# Side-chain edits at the interface of a minibinder and a YfiR family protein

The target, a YfiR family protein from Betaproteobacteria: MLALLVLPANAEGDRASAESVKAGFVYNFTKFSTWPAPGGGADPLRICTLGRGALNGQLARLQGRTVGEREIEIQVWPPSDDWAKCHVLFVSREDGERAESILRQLAGKPVLTIGDVPDFSRRGGMIELIELENKLRFNISLVTVQRSGLRMSSQLLKLATRVWQ

The starting design, an 84-residue minibinder: MDDDDFYDDDEAFRIKKRFFMPLMFDFYLENNGNVSEEEIRRQARIVFRKIFGDYDGEEAEEAFERLAEEVLRRAREYRKKAQQ

Here is the predicted structure of the unmutated complex.
Amino acid sequence: MLALLVLPANAEGDRASAESVKAGFVYNFTKFSTWPAPGGGADPLRICTLGRGALNGQLARLQGRTVGEREIEIQVWPPSDDWAKCHVLFVSREDGERAESILRQLAGKPVLTIGDVPDFSRRGGMIELIELENKLRFNISLVTVQRSGLRMSSQLLKLATRVWQ
Amino acid sequence: MDDDDFYDDDEAFRIKKRFFMPLMFDFYLENNGNVSEEEIRRQARIVFRKIFGDYDGEEAEEAFERLAEEVLRRAREYRKKAQQ
């Protein structure tokens, strides 16, 4: 019995809704980003996740959607030394203890890193998702984006709460 | 683009619509269209507050109503086609 823990009646609904919106943001961040590599424009766009966090189920629903002509391929649990083959990597806060090591591996590589890990954008990540007062916001480390060779739309930068240069 | 929208000249608002609309249609499809219009409108309110939280007042409420009705319009069109 959880007499000391009082949750709103719709807490599960808000959490499920929050994860659905986060997945939508991940999808849109890919649409506002451009990778420097070339493969003729038809190669799959690989969105990778780690194995923990409620977002994985919502991200799986992106499988088969497109960004431009590229079909999205979702990969959960990529091999630990294969992160650079991802175009997008989402790091959930539940996997936050692994974030710094993975981000060091990816430094300078064109992998769009997105996470809801605390301080993600200051710890070498590119886009930090923040939920505050039931609103979803994000910070961007532009310096990290620029070092990677990714290009990010100025429209996306204008929506960020903070942009680190 | 049938109605005037107070925020038509607001670039940030237009970009946020590009986040909102696909999310709402995905919600409808993920439920196999098995959601009432009341449920769609309730979800739209939740998503609107998360995405457009910086907008308030009567103009924001009118914008919400227009967005929710657009979602409902698309849902009705989808149901019509699925029944053919």

The site centred on a helical surface of the target running from Val21 to Phe32. It was flanked by Arg61 and Arg65, by a helix bearing Gln155, Lys158 and Leu159, and by the stretch from Glu131 to Arg137. The binder approached it mainly with its first two helices.

All structures, and all verdicts on whether binding rose, fell or held, were computed rather than measured. Each candidate was made from, and compared with, the best design so far, called the parent.

## The first helix

Checked in silico, A12G with F19L looked like a downgrade. The binder's Ala12 had only grazed the target's Leu159, whereas its Phe19 had packed against Phe25, Asn28, Phe29 and Phe32. The candidate could not be placed reliably on the target. Glycine can loosen a helix and leucine lacks an aromatic face, so either edit might have contributed.

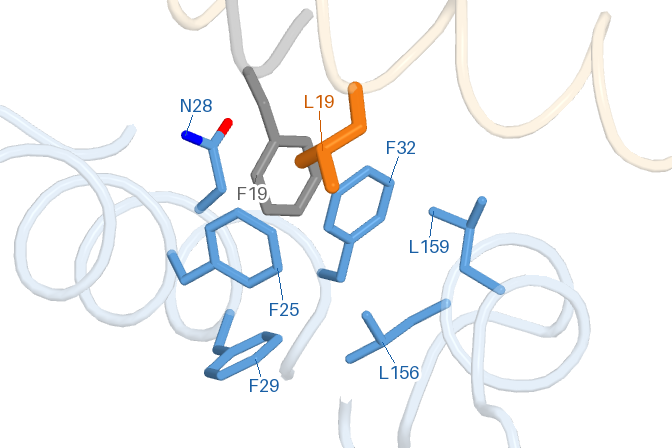
F19L, with the old side chain in gray, the new one in orange, and target residues including Phe25, Phe29 and Phe32 in blue. The close-ups each come from a single predicted structure, whose polar contacts are dashed; only those that persist from model to model count as bonds in the text.

For L29E, the short version was likely no change in binding. Neither leucine nor glutamate at this position of the binder kept a steady contact with the target, and the starting design remained the parent.

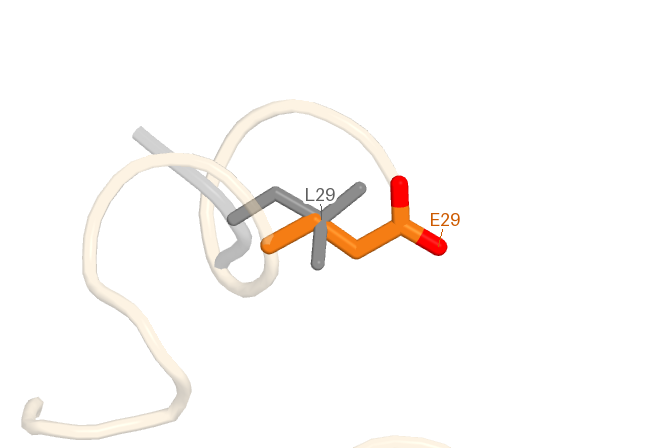
L29E, with no target residue close enough to be drawn.

The predicted binding call for F19L alone was a loss. Again no dependable bound arrangement emerged, showing that this edit could do harm without A12G. Leucine is hydrophobic, but probably could not replace a broad, flat ring among the target's phenylalanines.

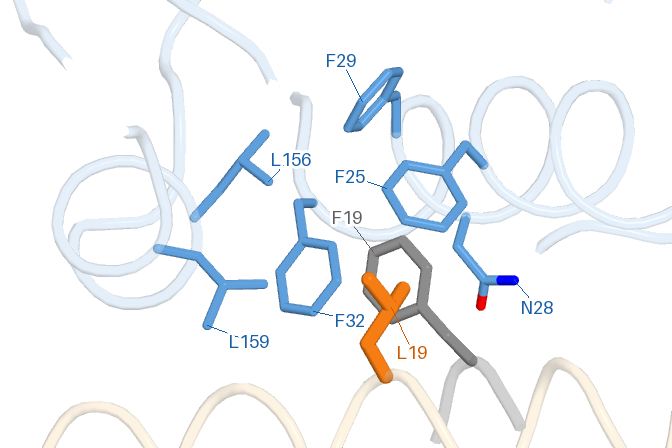
F19L beside the target's Phe25, Asn28, Phe29 and Phe32.

Modelled engagement of the target waned with F19D, and the binder's placement became uncertain. Aspartate removed the ring and offered a charge to a largely nonpolar pocket, where shedding water would presumably be costly.

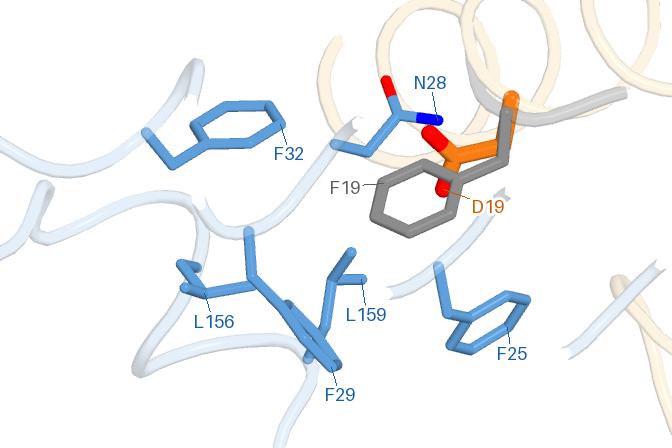
F19D laid onto the parent's pose, near the target's Phe25, Phe29 and Phe32.

## The hydrophobic centre and its charged rim

With V47D, the binder's predicted hold on the target was looser. Val47, on the binder's second helix, had rested against the target's Val21, and the candidate had no well-defined pose. A carboxylate was probably a poor partner for that small hydrocarbon side chain.

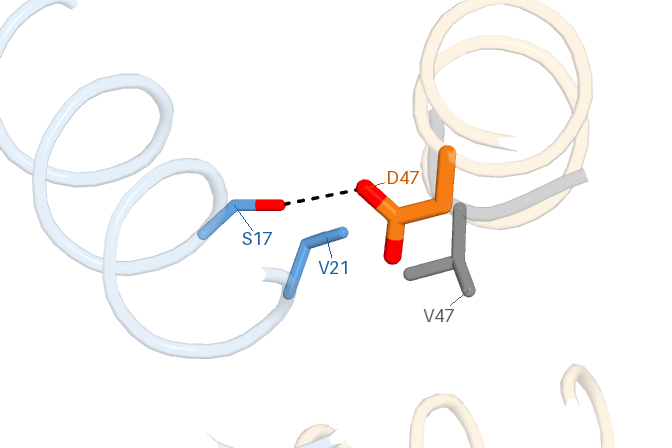
V47D beside the target's Ser17 and Val21.

The computed effect of I51N on binding was negative. One turn further along the same helix, Ile51 had packed on the target's Phe25. The asparagine variant could not be positioned with confidence, suggesting that this ring needed nonpolar cover, which a small amide could not supply.

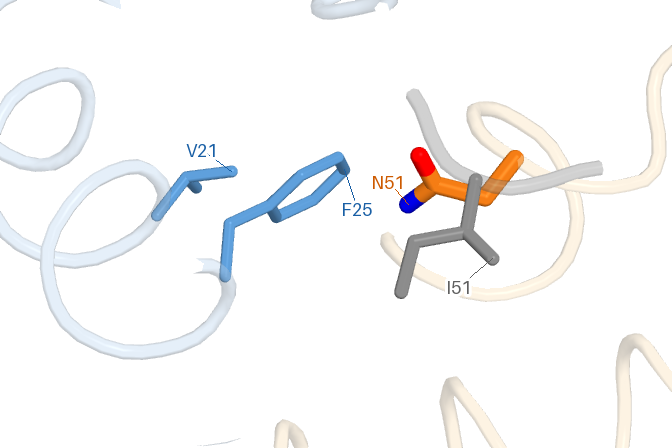
I51N beside the target's Val21 and Phe25.

E11K looked like a downgrade in silico. Glu11, on the binder's first helix, had formed a salt bridge with the target's Lys158, and the candidate yielded no trustworthy complex. Reversing the charge would be expected to turn that attraction into repulsion.

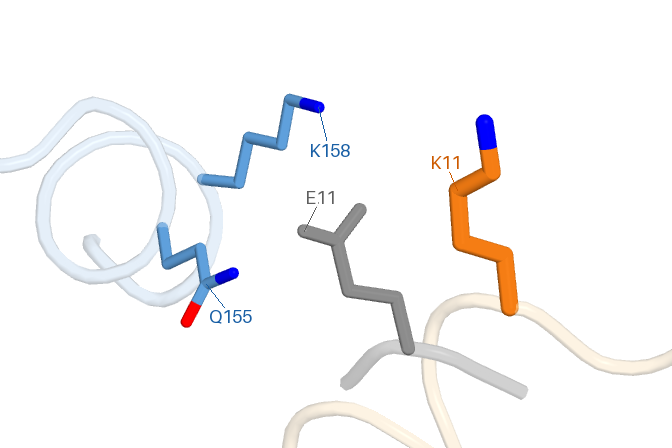
E11K beside the target's Gln155 and Lys158.

In short, F19M likely made binding worse. Methionine is flexible and can adapt to many hydrophobic pockets, yet it too left the binding mode unresolved. The pocket lined by the target's Phe25, Phe29 and Phe32 seemed to require the size and shape of the ring as well as its hydrophobicity.

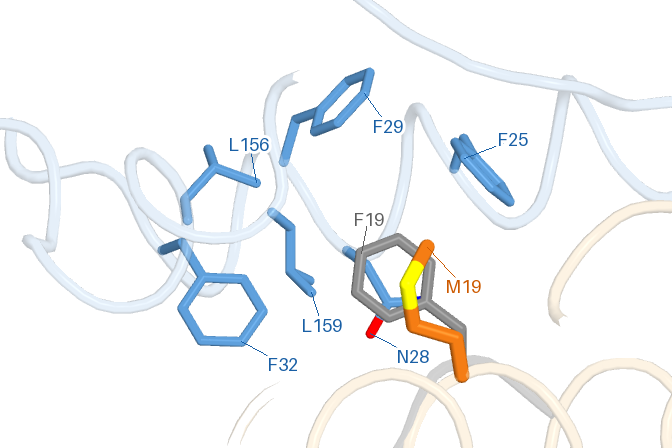
F19M among the target's Phe25, Asn28, Phe29 and Phe32.

For K50V, the computed call was a loss of binding. The binder's Lys50 had packed on the target's Ala18 and Val21, formed a salt bridge with Glu131 and hydrogen-bonded to Asn134, while its backbone paired with that of Leu136. No convincing pose was found with valine, which presumably lacked both the reach and the charge for these roles. The starting design was still the parent.

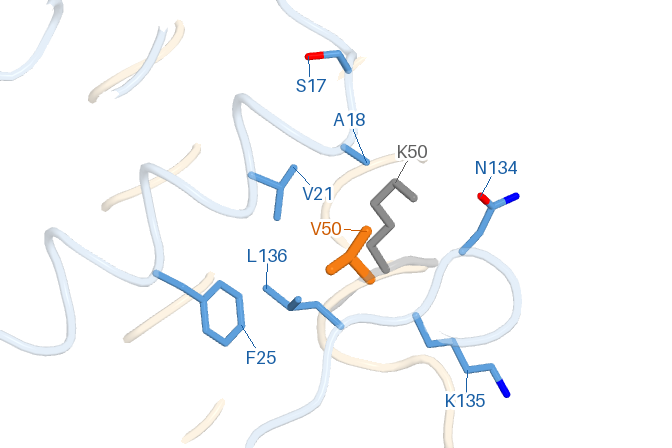
K50V near the target's Ala18, Val21, Asn134 and Leu136.

## The first helix along Phe32 and Arg65

D26L was predicted to intensify engagement of the target. The binder's Asp26 had formed a salt bridge with the target's Arg65, whereas leucine packed against both Leu62 and Arg65. Elsewhere, the binder's Phe19 gained a backbone hydrogen bond with Asn28. An arginine has a hydrocarbon stem as well as a charged tip, and nonpolar packing was apparently worth more here than the ion pair. This candidate became the parent.

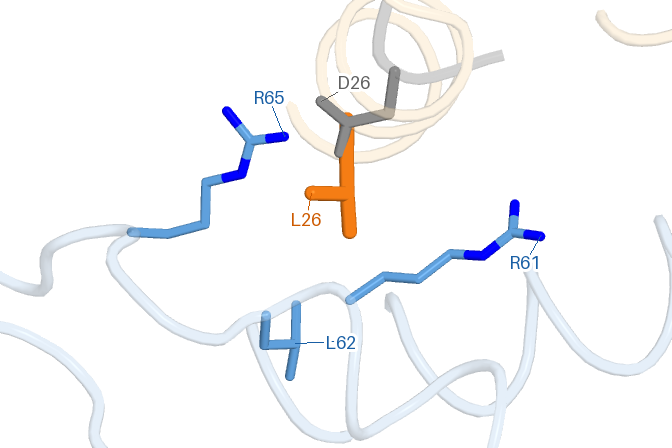
D26L beside the target's Arg61, Leu62 and Arg65.

R18S left the modelled hold on the target far looser. In the parent, the binder's Arg18 lay against the target's Phe32 and hydrogen-bonded to Gln155. Serine was probably too short to do either, and the candidate could not be reliably located on the target.

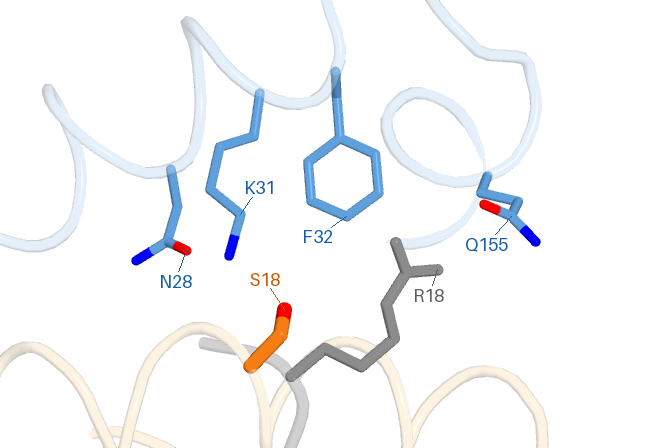
R18S near the target's Asn28, Lys31, Phe32 and Gln155.

On the Leu26 parent, the predicted effect of L29E was strongly positive. The binder's Leu29 now packed on the target's Arg65, and glutamate converted that contact into a salt bridge. The binder's Leu23 also gained packing on Phe25, and its Leu26 a backbone hydrogen bond with Arg65.

The same edit had made little difference while Asp26 was present. A plausible reading is that D26L had freed the arginine's charge for a new partner, so that position 26 could supply the packing and position 29 the ion pair. Both edits were carried forward.

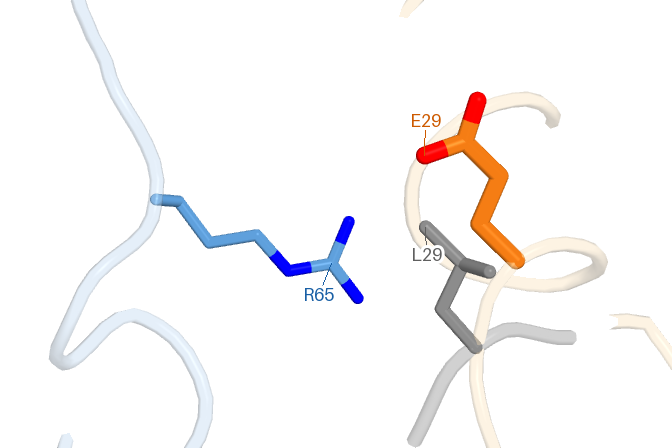
L29E beside the target's Arg65.

Checked in silico, F19I looked like a severe downgrade. In this parent the contacts of the binder's Phe19 extended beyond the target's phenylalanines and Asn28 to Leu156 and Leu159. With isoleucine, no credible complex was obtained. Like the earlier replacements, it probably could not fill the space of the ring, even with the interface improved elsewhere.

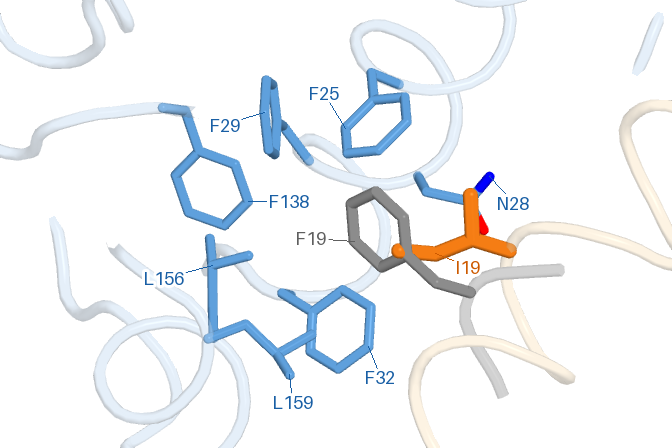
F19I among the target's Phe25, Phe29, Phe32, Phe138, Leu156 and Leu159.

## The second helix and the edges of the site

The short version for I46F was likely better binding. Ile46, on the binder's second helix, had packed only on the target's Ser17, while phenylalanine also reached Ala18 and Val21. The larger side chain appeared to cover nonpolar surface that isoleucine had left unused, and the candidate became the parent.

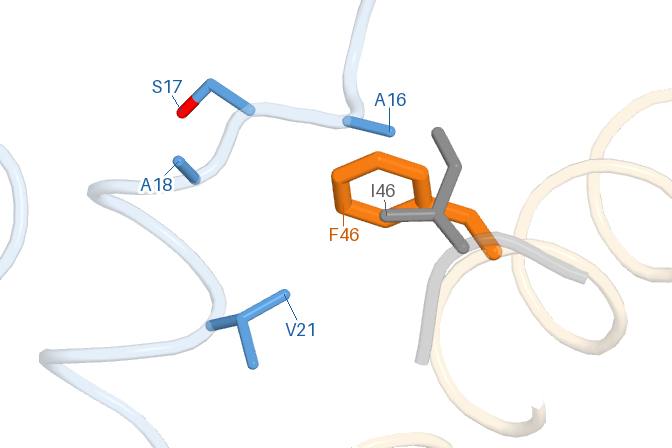
I46F beside the target's Ala16, Ser17, Ala18 and Val21.

The predicted binding call for L26Q was a large loss. The binder's Leu26 had packed on the target's Tyr27, Leu62 and Arg65, with a backbone hydrogen bond to the last, but glutamine merely brushed Arg61 and Arg65. The binder's Phe19 lost its backbone bond to Asn28, its Leu23 left Phe25, and its Ile15 traded Lys158 for Phe32. A polar group at position 26 thus seemed to unsettle the wider interface.

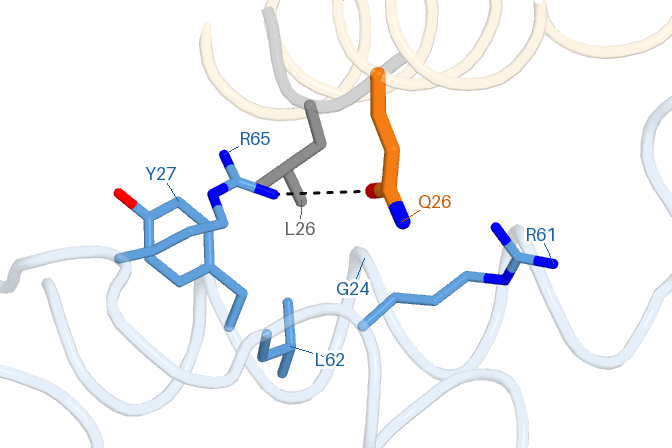
L26Q near the target's Tyr27, Arg61, Leu62 and Arg65.

Computed engagement waned sharply when L26E was combined with Q43F. Glutamate still packed on the target's Arg65, but gave up Tyr27, Leu62 and the backbone hydrogen bond without forming a salt bridge. On the binder's second helix, Gln43 had scarcely reached Ser20, and phenylalanine packed on Ala16 instead. The binder's Ile15 also lost contact with Lys158. The result fitted a nonpolar preference at position 26, although the two edits were not separated.

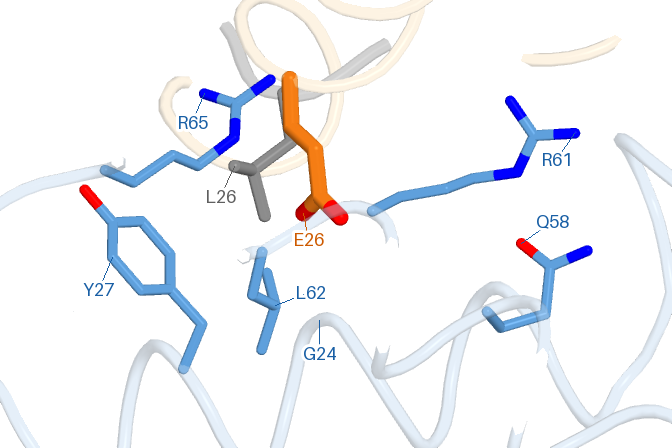
L26E near the target's Tyr27, Arg61, Leu62 and Arg65.

Together, I15L and Q43Y tightened the binder's predicted hold. Leu15 packed on the target's Gln155, Lys158 and Leu159, just as isoleucine had. Tyr43 replaced a glancing contact with packing on Arg15 and Ala16 and a hydrogen bond to Ser20, a combination suited to a ring bearing a hydroxyl.

Elsewhere, the binder's Lys50 gained a backbone hydrogen bond with the target's Arg137, though its Lys16 came close to that like charge. Packing of its Glu11 on Lys158 and its Leu23 on Phe25 was lost. Tyrosine made the more visible difference, but neither edit was tested alone, and both passed into the new parent.

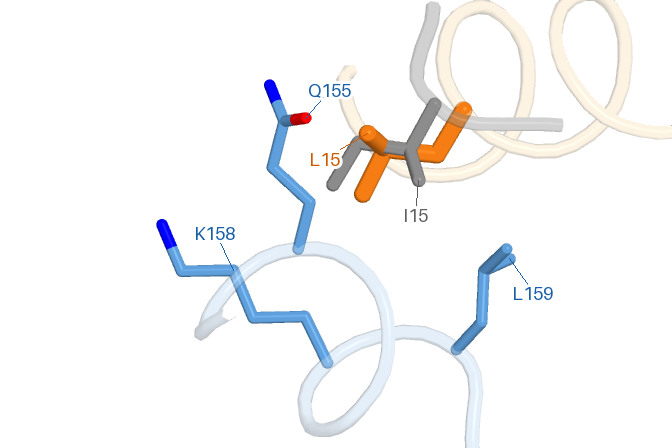
I15L beside the target's Gln155, Lys158 and Leu159.

E30S was computed to have a negative effect on binding. Glu30, in the loop after the binder's first helix, had formed a salt bridge with the target's Arg61. Serine hydrogen-bonded to Arg65 instead, and the binder's Leu26 lost its backbone bond to that residue. The new bond apparently did not repay these losses, and the parent was retained.

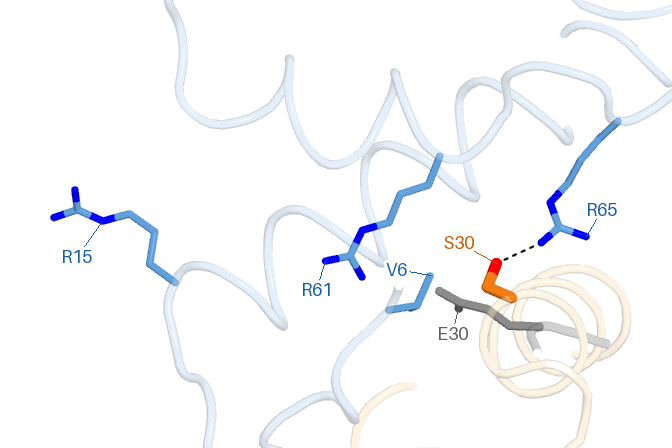
E30S near the target's Arg61 and Arg65.

## The assembled interface

The best design carried I15L, D26L, L29E, Q43Y and I46F. It was predicted to bind far better than the starting design, through a confidently modelled interface.

Its sequence: MDDDDFYDDDEAFRLKKRFFMPLMFLFYEENNGNVSEEEIRRYARFVFRKIFGDYDGEEAEEAFERLAEEVLRRAREYRKKAQQ

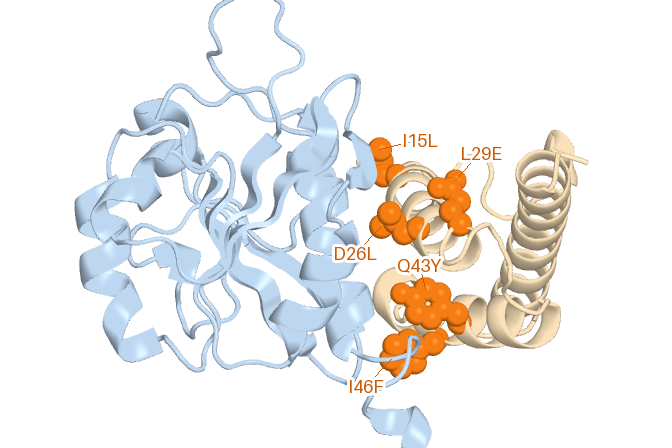
The final complex, with the target in pale blue, the binder in pale orange, and the side chains that differ from the start as orange spheres.

The predictions favored a hydrophobic centre built on the binder's Phe19, seated among the target's Phe25, Phe29 and Phe32, where leucine, isoleucine, methionine and aspartate all fared worse. Around it, they favored nonpolar side chains at binder positions 47 and 51, facing Val21 and Phe25, and phenylalanine at 46 for broader coverage. Leucine at 15 and tyrosine at 43 were supported only as a pair.

Near the target's arginines, the preferred arrangement was leucine at binder position 26 against Tyr27, Leu62 and Arg65, with glutamates at 29 and 30 pairing with Arg65 and Arg61. The benefit of Glu29 appeared only once Leu26 was in place. The rim also called for an acid at 11 opposite Lys158, and for the long, basic Arg18 and Lys50, each combining packing with polar bonds.

The predictions argued against removing the ring at 19, placing polar groups at 26, 47 or 51, reversing the charge at 11, and substituting short, uncharged side chains at 18, 30 or 50.